# Redesigning a minibinder for a PucR helix-turn-helix protein

Our target is a PucR C-terminal helix-turn-helix domain-containing protein from Actinomycetes.

Target sequence: MPRGTSEVVPVTDRLPEVLLGASPEVAAVLVERTVGPILSQPPHLAAVLLETLRALITHHGSPTHAAEQLFCHRNTVIYRMRQIEQLTGRSLQDPRDRLLLTLGEMAAPVLAT

Starting binder: HPRRLSEEEFERLIDEAIEPLERALRRGEEVLVFLTYGENEEMWFHFDKDGKMRTGSGRVVEPKRGESASELLKRYALELYRSQ

Predicted starting complex, target first:
């Protein structure tokens, strides 16, 4: 969400966030086993990799479509995807790993509240 | 980015959520209120159909005597913002 945004939404539109908030111990394990290693990088690198991760998740692992969204070369996305996969031990070509990475990315902000 | 909303801007952000929240509660709807006050900085609250407010971690926030759900939201969100 952009800065300066308020939303009032039905709970049913945000069930993953509700689930993760109700289970903080599980949410912590998810973060540790997915995006935690990315978050442990220097802040600039962590931000770049998280932005790239979100684009890859949006585009179902497609570096081509993620590159279009990020306004960068496809090779840049592939390089960063390899960094994400090395850090997390998860493959963006595996739907189960994409699901876990999605949940971990969602869980990190929830734990901060 | 270090630029989070000022407290005054954040208070206005809360005020924007009040009417939609009150409308949802009149309809008996269970809702979430999200307040995004900086880059990757947000807080959110769950309101059940009776107007009971919970934090993102599920902790119940008790209203003061006579405090409406909207008044509770504003008081607690400002307190939380100031503590950060």
């Amino acid at each position: 969400m952009p800065r300066g945004t308020s939303e009032v939404v039905p709970v049913t539109d945000r069930l993953p966030e509700v689930l993760l908030g109700a289970s903080p111990e599980v949410a912590a394990v998810l973060v540790e086993r997915t995006v935690g290693p990315i978050l442990s990088q220097p802040p600039h690198l962590a931000a770049v990799l998280l932005e790239t991760l979100r684009a890859l998740i949006t585009h179902h692992g497609s570096p081509t479509h993620a590159a279009e969204q990020l306004f960068c070369h496809r090779n840049t996305v592939i390089y960063r995807m390899r960094q994400i996969e090395q850090l997390t031990g998860r493959s963006l070509q595996d739907p189960r790993d994409r699901l876990l990475l999605t949940l971990g990315e969602m869980a990190a902000p929830v734990l901060a509240t | 980015h270090p630029r989070r909303l000022s407290e005054e801007e954040f208070e206005r952000l809360i005020d924007e959520a009040i009417e939609p929240l009150e409308r949802a509660l009149r309809r008996g709807e269970e809702v979430l209120v999200f307040l995004t006050y900086g880059e990757n900085e947000e807080m959110w609250f769950h309101f059940d159909k009776d107007g009971k407010m919970r934090t993102g971690s599920g902790r119940v926030v008790e209203p003061k005597r006579g405090e409406s759900a909207s008044e509770l939201l504003k008081r607690y969100a400002l307190e939380l913002y100031r503590s950060q």

Every structure and every shift in binding you will meet here is a computed prediction, unconfirmed by measurement.

## 1. Positions 32 and 35

We begin with p.Leu32Glu and p.Leu35Met, in the binder's first strand. Leu32 pairs its backbone with target Val9 and rests against Val11, Arg14 and Val18, while Leu35 grazes target Thr5 and Ser6.

The way I read the prediction, this is a large loss for binding. No reliable complex emerges. I suspect the cost of putting a charge against those valines, though methionine may contribute.

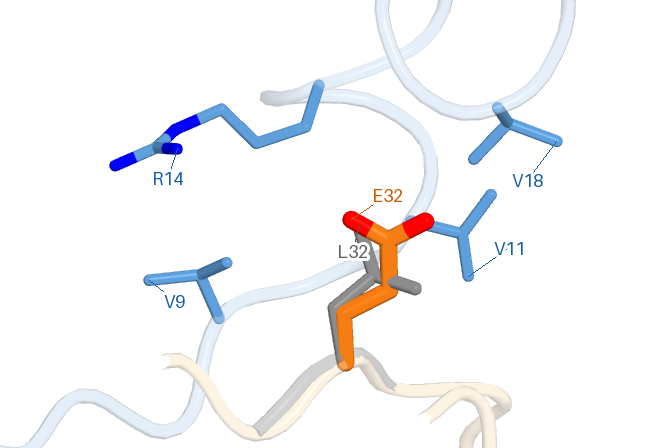
Binder p.Leu32Glu, overlaid on the earlier pose by target Val9, Val11, Arg14 and Val18, with the old side chain gray, the new one orange and target residues blue. These views use one predicted model apiece and draw its polar contacts as dashes; the text goes by what most predictions agree on, which may be fewer bonds.

## 2. Positions 30 and 32

Next come p.Glu30Ile and p.Leu32Phe. Glu30, in a binder loop, touches target Val11 and shares a backbone hydrogen bond with it, close to Leu32's patch.

The computed call: much worse, with no trustworthy pose. Phenylalanine is hydrophobic too, so shape may matter at 32, but we cannot separate its effect from isoleucine's.

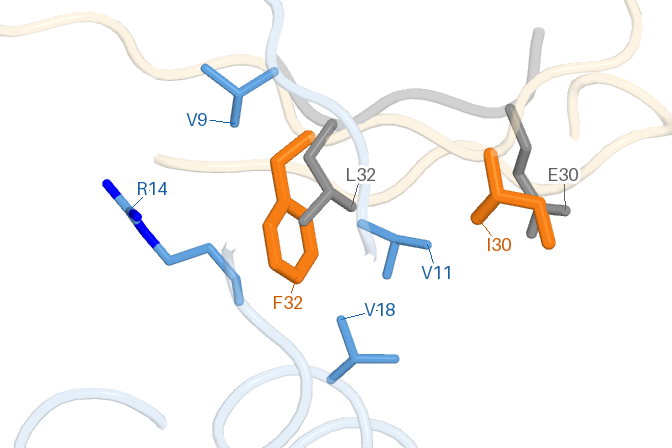
Binder p.Leu32Phe and p.Glu30Ile near target Val9, Val11, Arg14 and Val18.

## 3. Positions 13 and 17

Now to the binder's first helix, with p.Leu13Ser and p.Ala17Thr. Leu13 covers target Gly4, Thr5 and Ser6, and Ala17 brushes target Ser6 and Val8.

If we introduce these, binding is predicted to weaken, and the pose becomes uncertain. Serine is probably too small to cover that stretch, though threonine could also be crowding its neighbours.

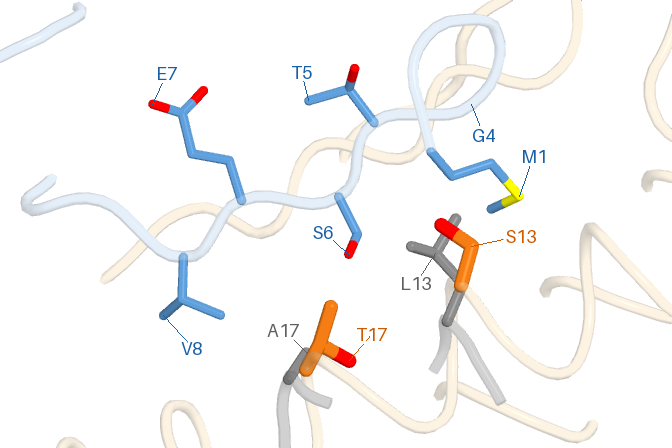
Binder p.Leu13Ser and p.Ala17Thr beside target Met1 and Gly4 through Val8.

## 4. Positions 30 and 42

Consider p.Glu30Ser with p.Glu42Lys. Glu30 sits against target Val11, and Glu42, in the binder's second strand, only skims target Met1 and Thr113.

Checked in silico, this looks like a wash, so the starting design remains the current lead. Ser30 keeps the backbone bond to Val11 without the packing, and Lys42 reaches target Pro109. Neither glutamate seems essential.

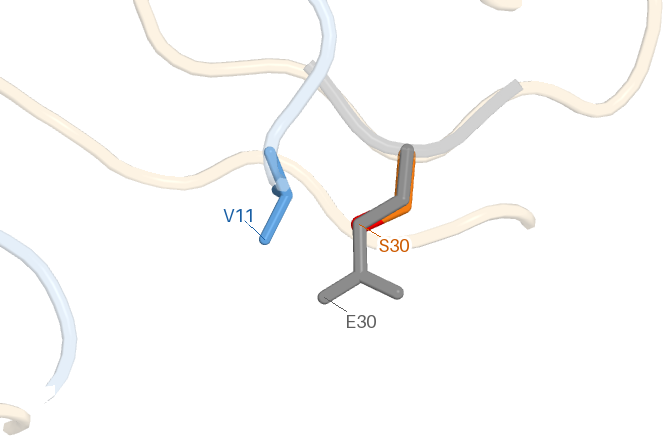
Binder p.Glu30Ser next to target Val11.

## 5. Positions 39 and 56

Here are two loop mutations, p.Glu39Pro and p.Gly56Ala. Glu39 has no consistent partner on the target, and Gly56 lightly touches target Gly21 and Val110.

As I see it, this is a large predicted gain, and the variant becomes the current lead. Pro39 lies against target Ala47, with its backbone hydrogen-bonded to Arg54. Ala56 meets target Val110 and makes a backbone hydrogen bond to Thr113. Both substitutions restrict backbone motion and offer small nonpolar surfaces, which plausibly settles the loops against the target's helices. They share the credit.

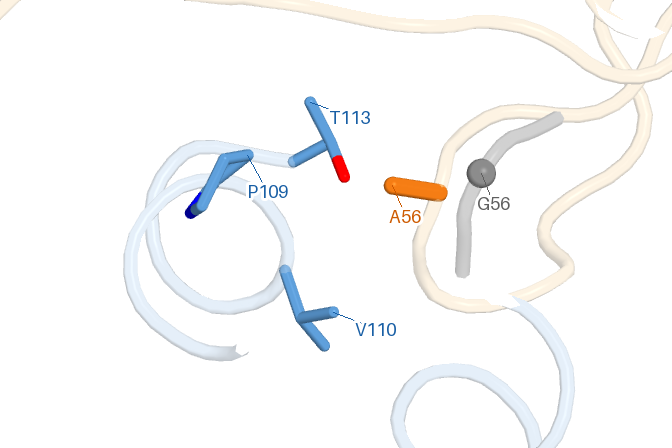
Binder p.Gly56Ala with target Pro109, Val110 and Thr113.

## 6. Positions 32 and 42

On that background, take p.Leu32Lys and p.Glu42Ile. Leu32 still occupies its patch of target Val11, Arg14 and Val18, and Glu42 now touches target Pro109.

The predicted call: far worse, without a dependable complex. Lysine would bring positive charge beside the valines and Arg14. Every replacement of Leu32 so far accompanies a collapse, which implicates this position, although each has a companion mutation.

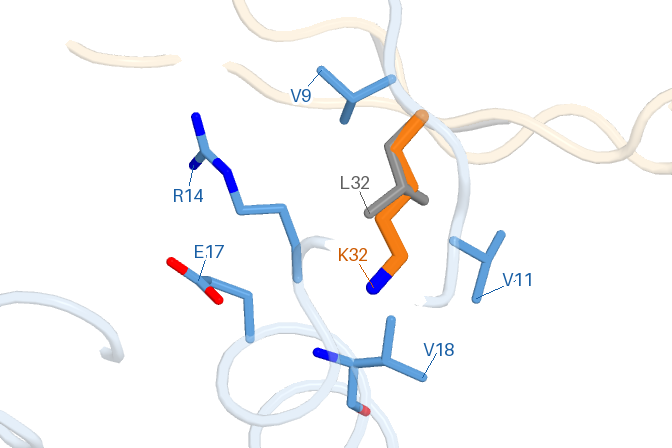
Binder p.Leu32Lys, superimposed on the earlier pose, among target Val9, Val11, Arg14, Glu17 and Val18.

## 7. Positions 4 and 80

Our next pair is p.Arg4Glu and p.Leu80Glu. Arg4, in the binder's opening loop, holds no steady contact. Leu80, in its second helix, grazes target Ala112 and Thr113.

Put these in, and binding is expected to weaken sharply. Glu4 barely reaches target Arg3, Glu80 loses touch, and binder Leu13, Phe34 and Pro39 all give up some packing. Perhaps replacing a helical leucine with a charge disturbs the binder's fold; the local contacts alone explain little.

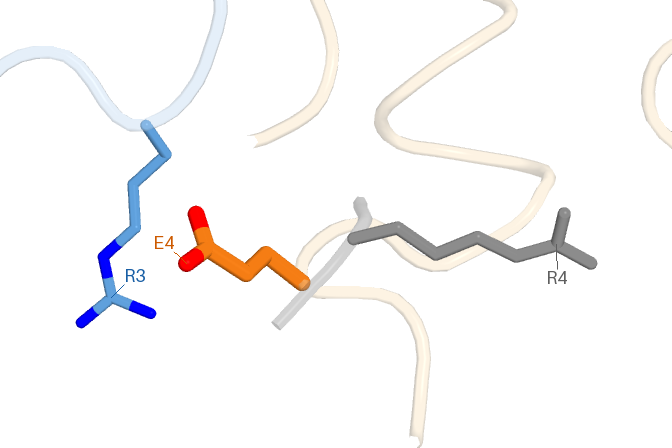
Binder p.Arg4Glu near target Arg3, with the old binder laid onto the new pose.

## 8. Positions 16 and 21

We return to the first helix for p.Glu16Met and p.Leu21Val. Glu16 just touches target Ser6, and Leu21 just touches target Val8.

Run through the computation, this looks like a downgrade. Yet Val21 now packs against Val8, Met16 still grazes Ser6, and binder Glu9 gains a salt bridge to target Arg3. Binder Trp44 does leave target Pro109, but the contacts give no clear explanation. Valine's poor fit to helices is one possibility.

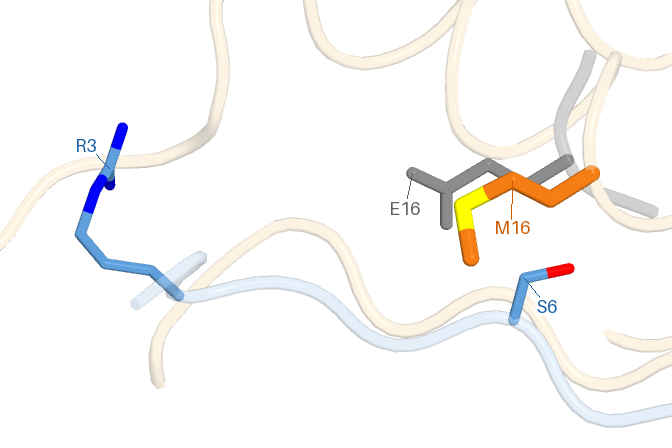
Binder p.Glu16Met near target Arg3 and Ser6.

## 9. Positions 34 and 35

Now p.Phe34Trp and p.Leu35Phe, in the first strand. Phe34 pairs its backbone with target Glu7 and contacts Val9, Arg14 and Glu17. Leu35 leans on target Ser6.

To my eye, the prediction is a heavy loss for binding. Trp34 keeps the backbone pairing but loses Val9, while Phe35 stays on Ser6. Further off, binder Pro39 releases target Ala47 and Arg54. The extra bulk may shift how the whole binder sits.

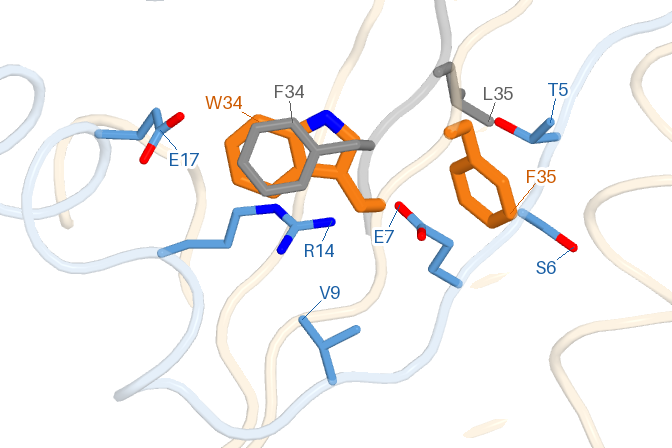
Binder p.Phe34Trp and p.Leu35Phe along target Thr5, Ser6, Glu7, Val9, Arg14 and Glu17.

## 10. Positions 40 and 44

Then we have p.Asn40Gly and p.Trp44Met. Asn40, in a loop, touches target Leu39 and Leu50. Trp44, in the second strand, spans target Glu17 and Pro109.

The modelled call: much worse. Gly40 merely brushes Pro109, Met44 retains only Glu17, and binder Pro39 loses its bond to target Arg54. Both mutations remove packing surface, and I infer that the target's helices are left poorly covered.

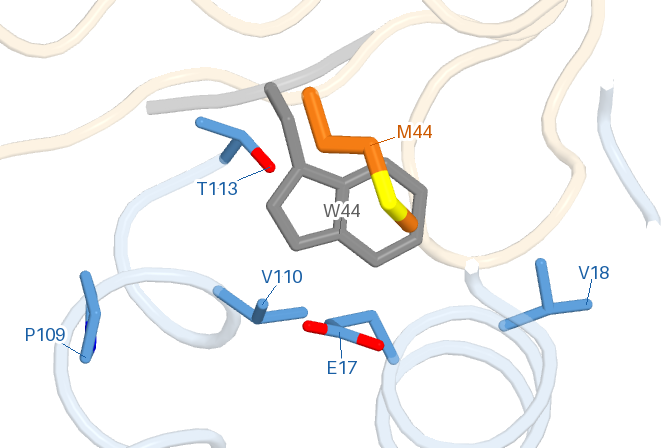
Binder p.Trp44Met with target Glu17, Val18, Pro109, Val110 and Thr113.

## 11. Positions 3 and 46

Take p.Arg3Glu and p.His46Arg. Binder Arg3 has no stable contact in the current lead, and His46, in the second strand, barely meets target Val11.

With these introduced, binding is predicted to improve, and we carry both into the current lead. Glu3 hydrogen-bonds to target His44 and, through backbone, to target Arg3, while Arg46 packs against Val11. An acid may suit those basic neighbours, and arginine's long hydrocarbon stem can reach the valine. Either could drive the gain.

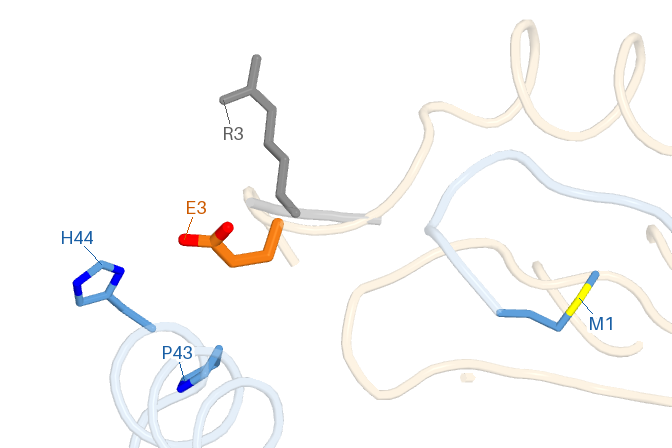
Binder p.Arg3Glu near target Met1, Pro43 and His44.

## 12. Positions 31 and 55

Next are p.Val31Ala and p.Thr55Asn. Val31, in the first strand, nestles against target Val8 and Val9. Thr55, in a loop, rests on target Thr113.

Checked in silico, this looks like a major downgrade, and no convincing pose survives. Alanine offers less nonpolar surface and favors strands less than valine, so it may loosen the strand pairing. Losing threonine's methyl group could matter too.

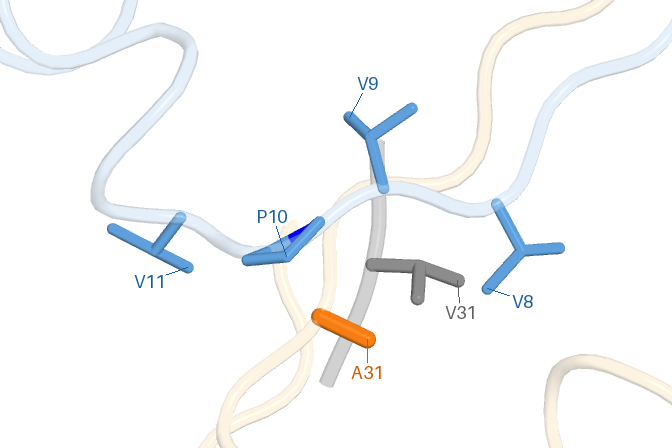
Binder p.Val31Ala opposite target Val8, Val9, Pro10 and Val11.

## 13. Positions 30 and 40

Here we combine p.Glu30Thr and p.Asn40Leu. Glu30 has its packing and backbone bond with target Val11, and Asn40 touches target Leu50.

The way I see it, this is a predicted non-event, and we keep the current lead. Thr30 touches Val11 without the backbone bond, while Leu40 spreads over target Ala46, Ala47 and Leu50. Leucine suits that nonpolar surface, but any benefit is either small or offset.

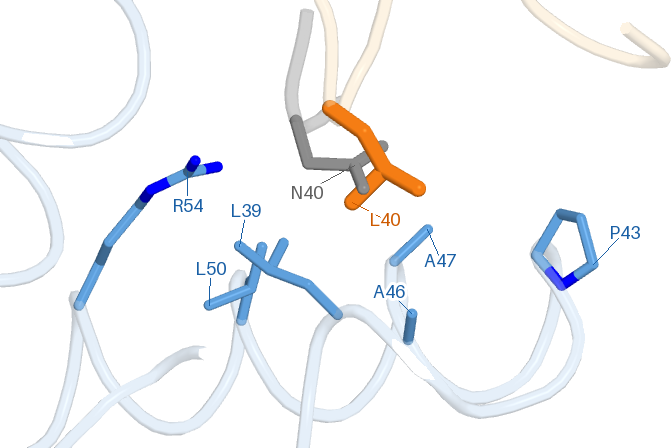
Binder p.Asn40Leu with target Leu39, Pro43, Ala46, Ala47, Leu50 and Arg54.

## 14. Positions 1 and 38

Now consider p.His1Phe and p.Gly38Glu. His1, at the binder's tip, has no regular partner. Gly38, ending the first strand, grazes target Arg3.

The computed call: far worse. Phe1 finds target His44, but Glu38 forms no salt bridge with Arg3. Its neighbour Pro39 leaves target Ala47 and Arg54 and contacts Arg3 instead. Glycine may permit a backbone shape that positions this loop.

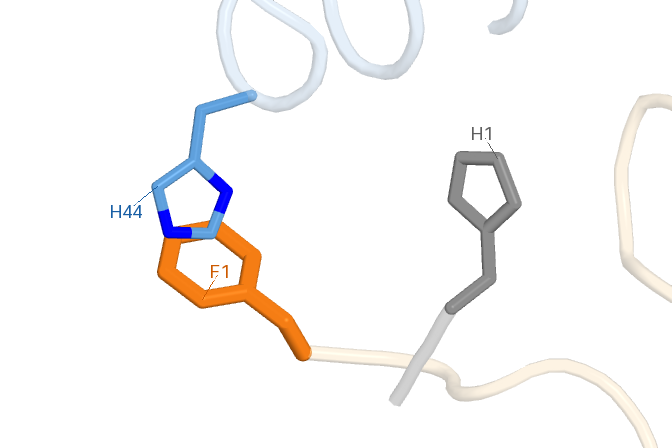
Binder p.His1Phe beside target His44, with the old binder overlaid on the new pose.

## 15. Positions 13 and 46

This variant carries p.Leu13Val and p.Arg46His, the latter restoring the original residue. Leu13 lies over target Gly4, Thr5 and Ser6, and Arg46 over target Val11.

If we make these mutations, binding is expected to weaken. Val13 keeps the same partners, but His46 hardly reaches Val11, and binder Thr36 loses target Met1, Pro2 and its backbone bond to Gly4. Shorter side chains seem less suitable here, consistent with variants 3 and 11, though neither position is isolated.

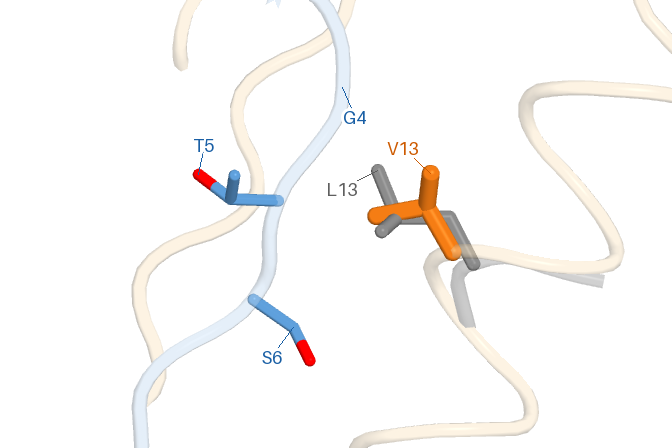
Binder p.Leu13Val against target Gly4, Thr5 and Ser6.

## 16. Positions 1 and 38

We now pair p.His1Val with p.Gly38Glu. In the current lead, His1 has no settled contact and Gly38 skims target Arg3.

Evaluated in silico, this looks like a severe downgrade. Val1 only brushes target His44, Ala47 and Val48, Glu38 still just grazes Arg3, and binder Pro39 again leaves Ala47. The shared glutamate is the likelier cause, although both variants also remove His1.

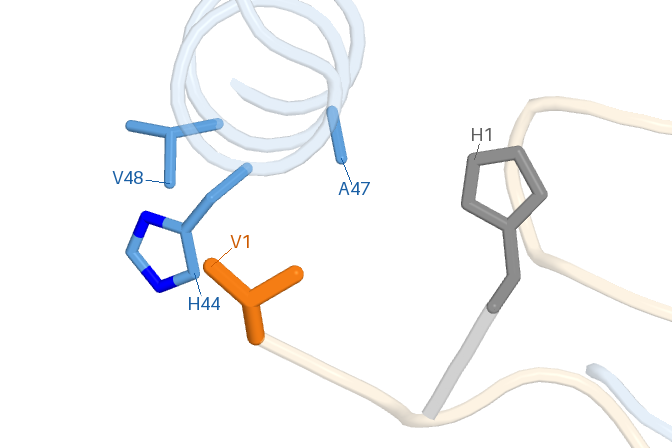
Binder p.His1Val near target His44, Ala47 and Val48, with the old binder placed on the new pose.

## 17. Positions 41 and 76

Take p.Glu41Gly, in the second strand, and p.Tyr76Phe, in the second helix. Neither original residue contacts the target consistently.

As I read it, this is a predicted gain, and the variant becomes the current lead. The new residues make no steady contact either. Elsewhere, binder Leu35 regains target Ser6 and Glu42 regains target Pro109, while Thr36 loses target Met1 and Pro2. The effect is presumably indirect, perhaps through the binder's own fold.

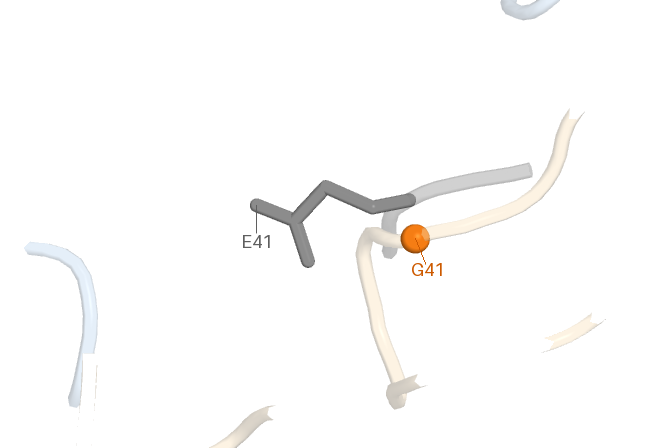
Binder p.Glu41Gly, with no target residue close enough to draw.

## What this target asks of a binder

The best design is variant 17, which carries p.Arg3Glu, p.Glu39Pro, p.Glu41Gly, p.His46Arg, p.Gly56Ala and p.Tyr76Phe. Its interface is confidently modelled, and its predicted binding is far better than the starting design's.

Final binder: HPERLSEEEFERLIDEAIEPLERALRRGEEVLVFLTYGPNGEMWFRFDKDGKMRTASGRVVEPKRGESASELLKRFALELYRSQ

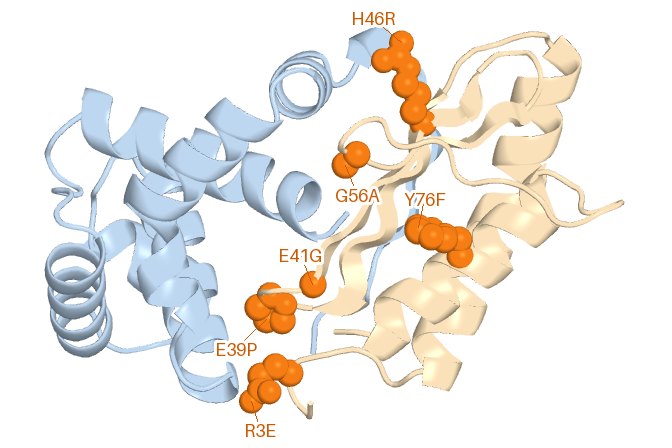
The whole final complex, with the target pale blue, the binder pale orange and side chains that differ from the start as orange spheres.

Since the mutations come in pairs, individual preferences remain inferences. Above all, the predictions favor a binder strand that pairs, through Leu32, Phe34 and Thr36, with target Val9, Glu7 and Thr5. They favor nonpolar side chains of the right size around it: valine at 31, leucine at 32, phenylalanine at 34 and helical leucine at 13.

Against the target's helices, they favor binder Pro39 at Ala47 and Arg54, Ala56 at Val110, and the broad ring of Trp44 across Glu17 and Pro109. At the edges, they favor an acid at binder position 3, near target His44, and arginine's reach at 46. Gly41 and Phe76 appear to help indirectly, while position 30 tolerates serine or threonine.

They disfavor charge or extra bulk at binder position 32, larger rings at 34 and 35, smaller side chains at 13, 31 and 44, and glutamate at 38. New contacts alone do not ensure better predicted binding, especially when the strand or the Pro39 loop is displaced.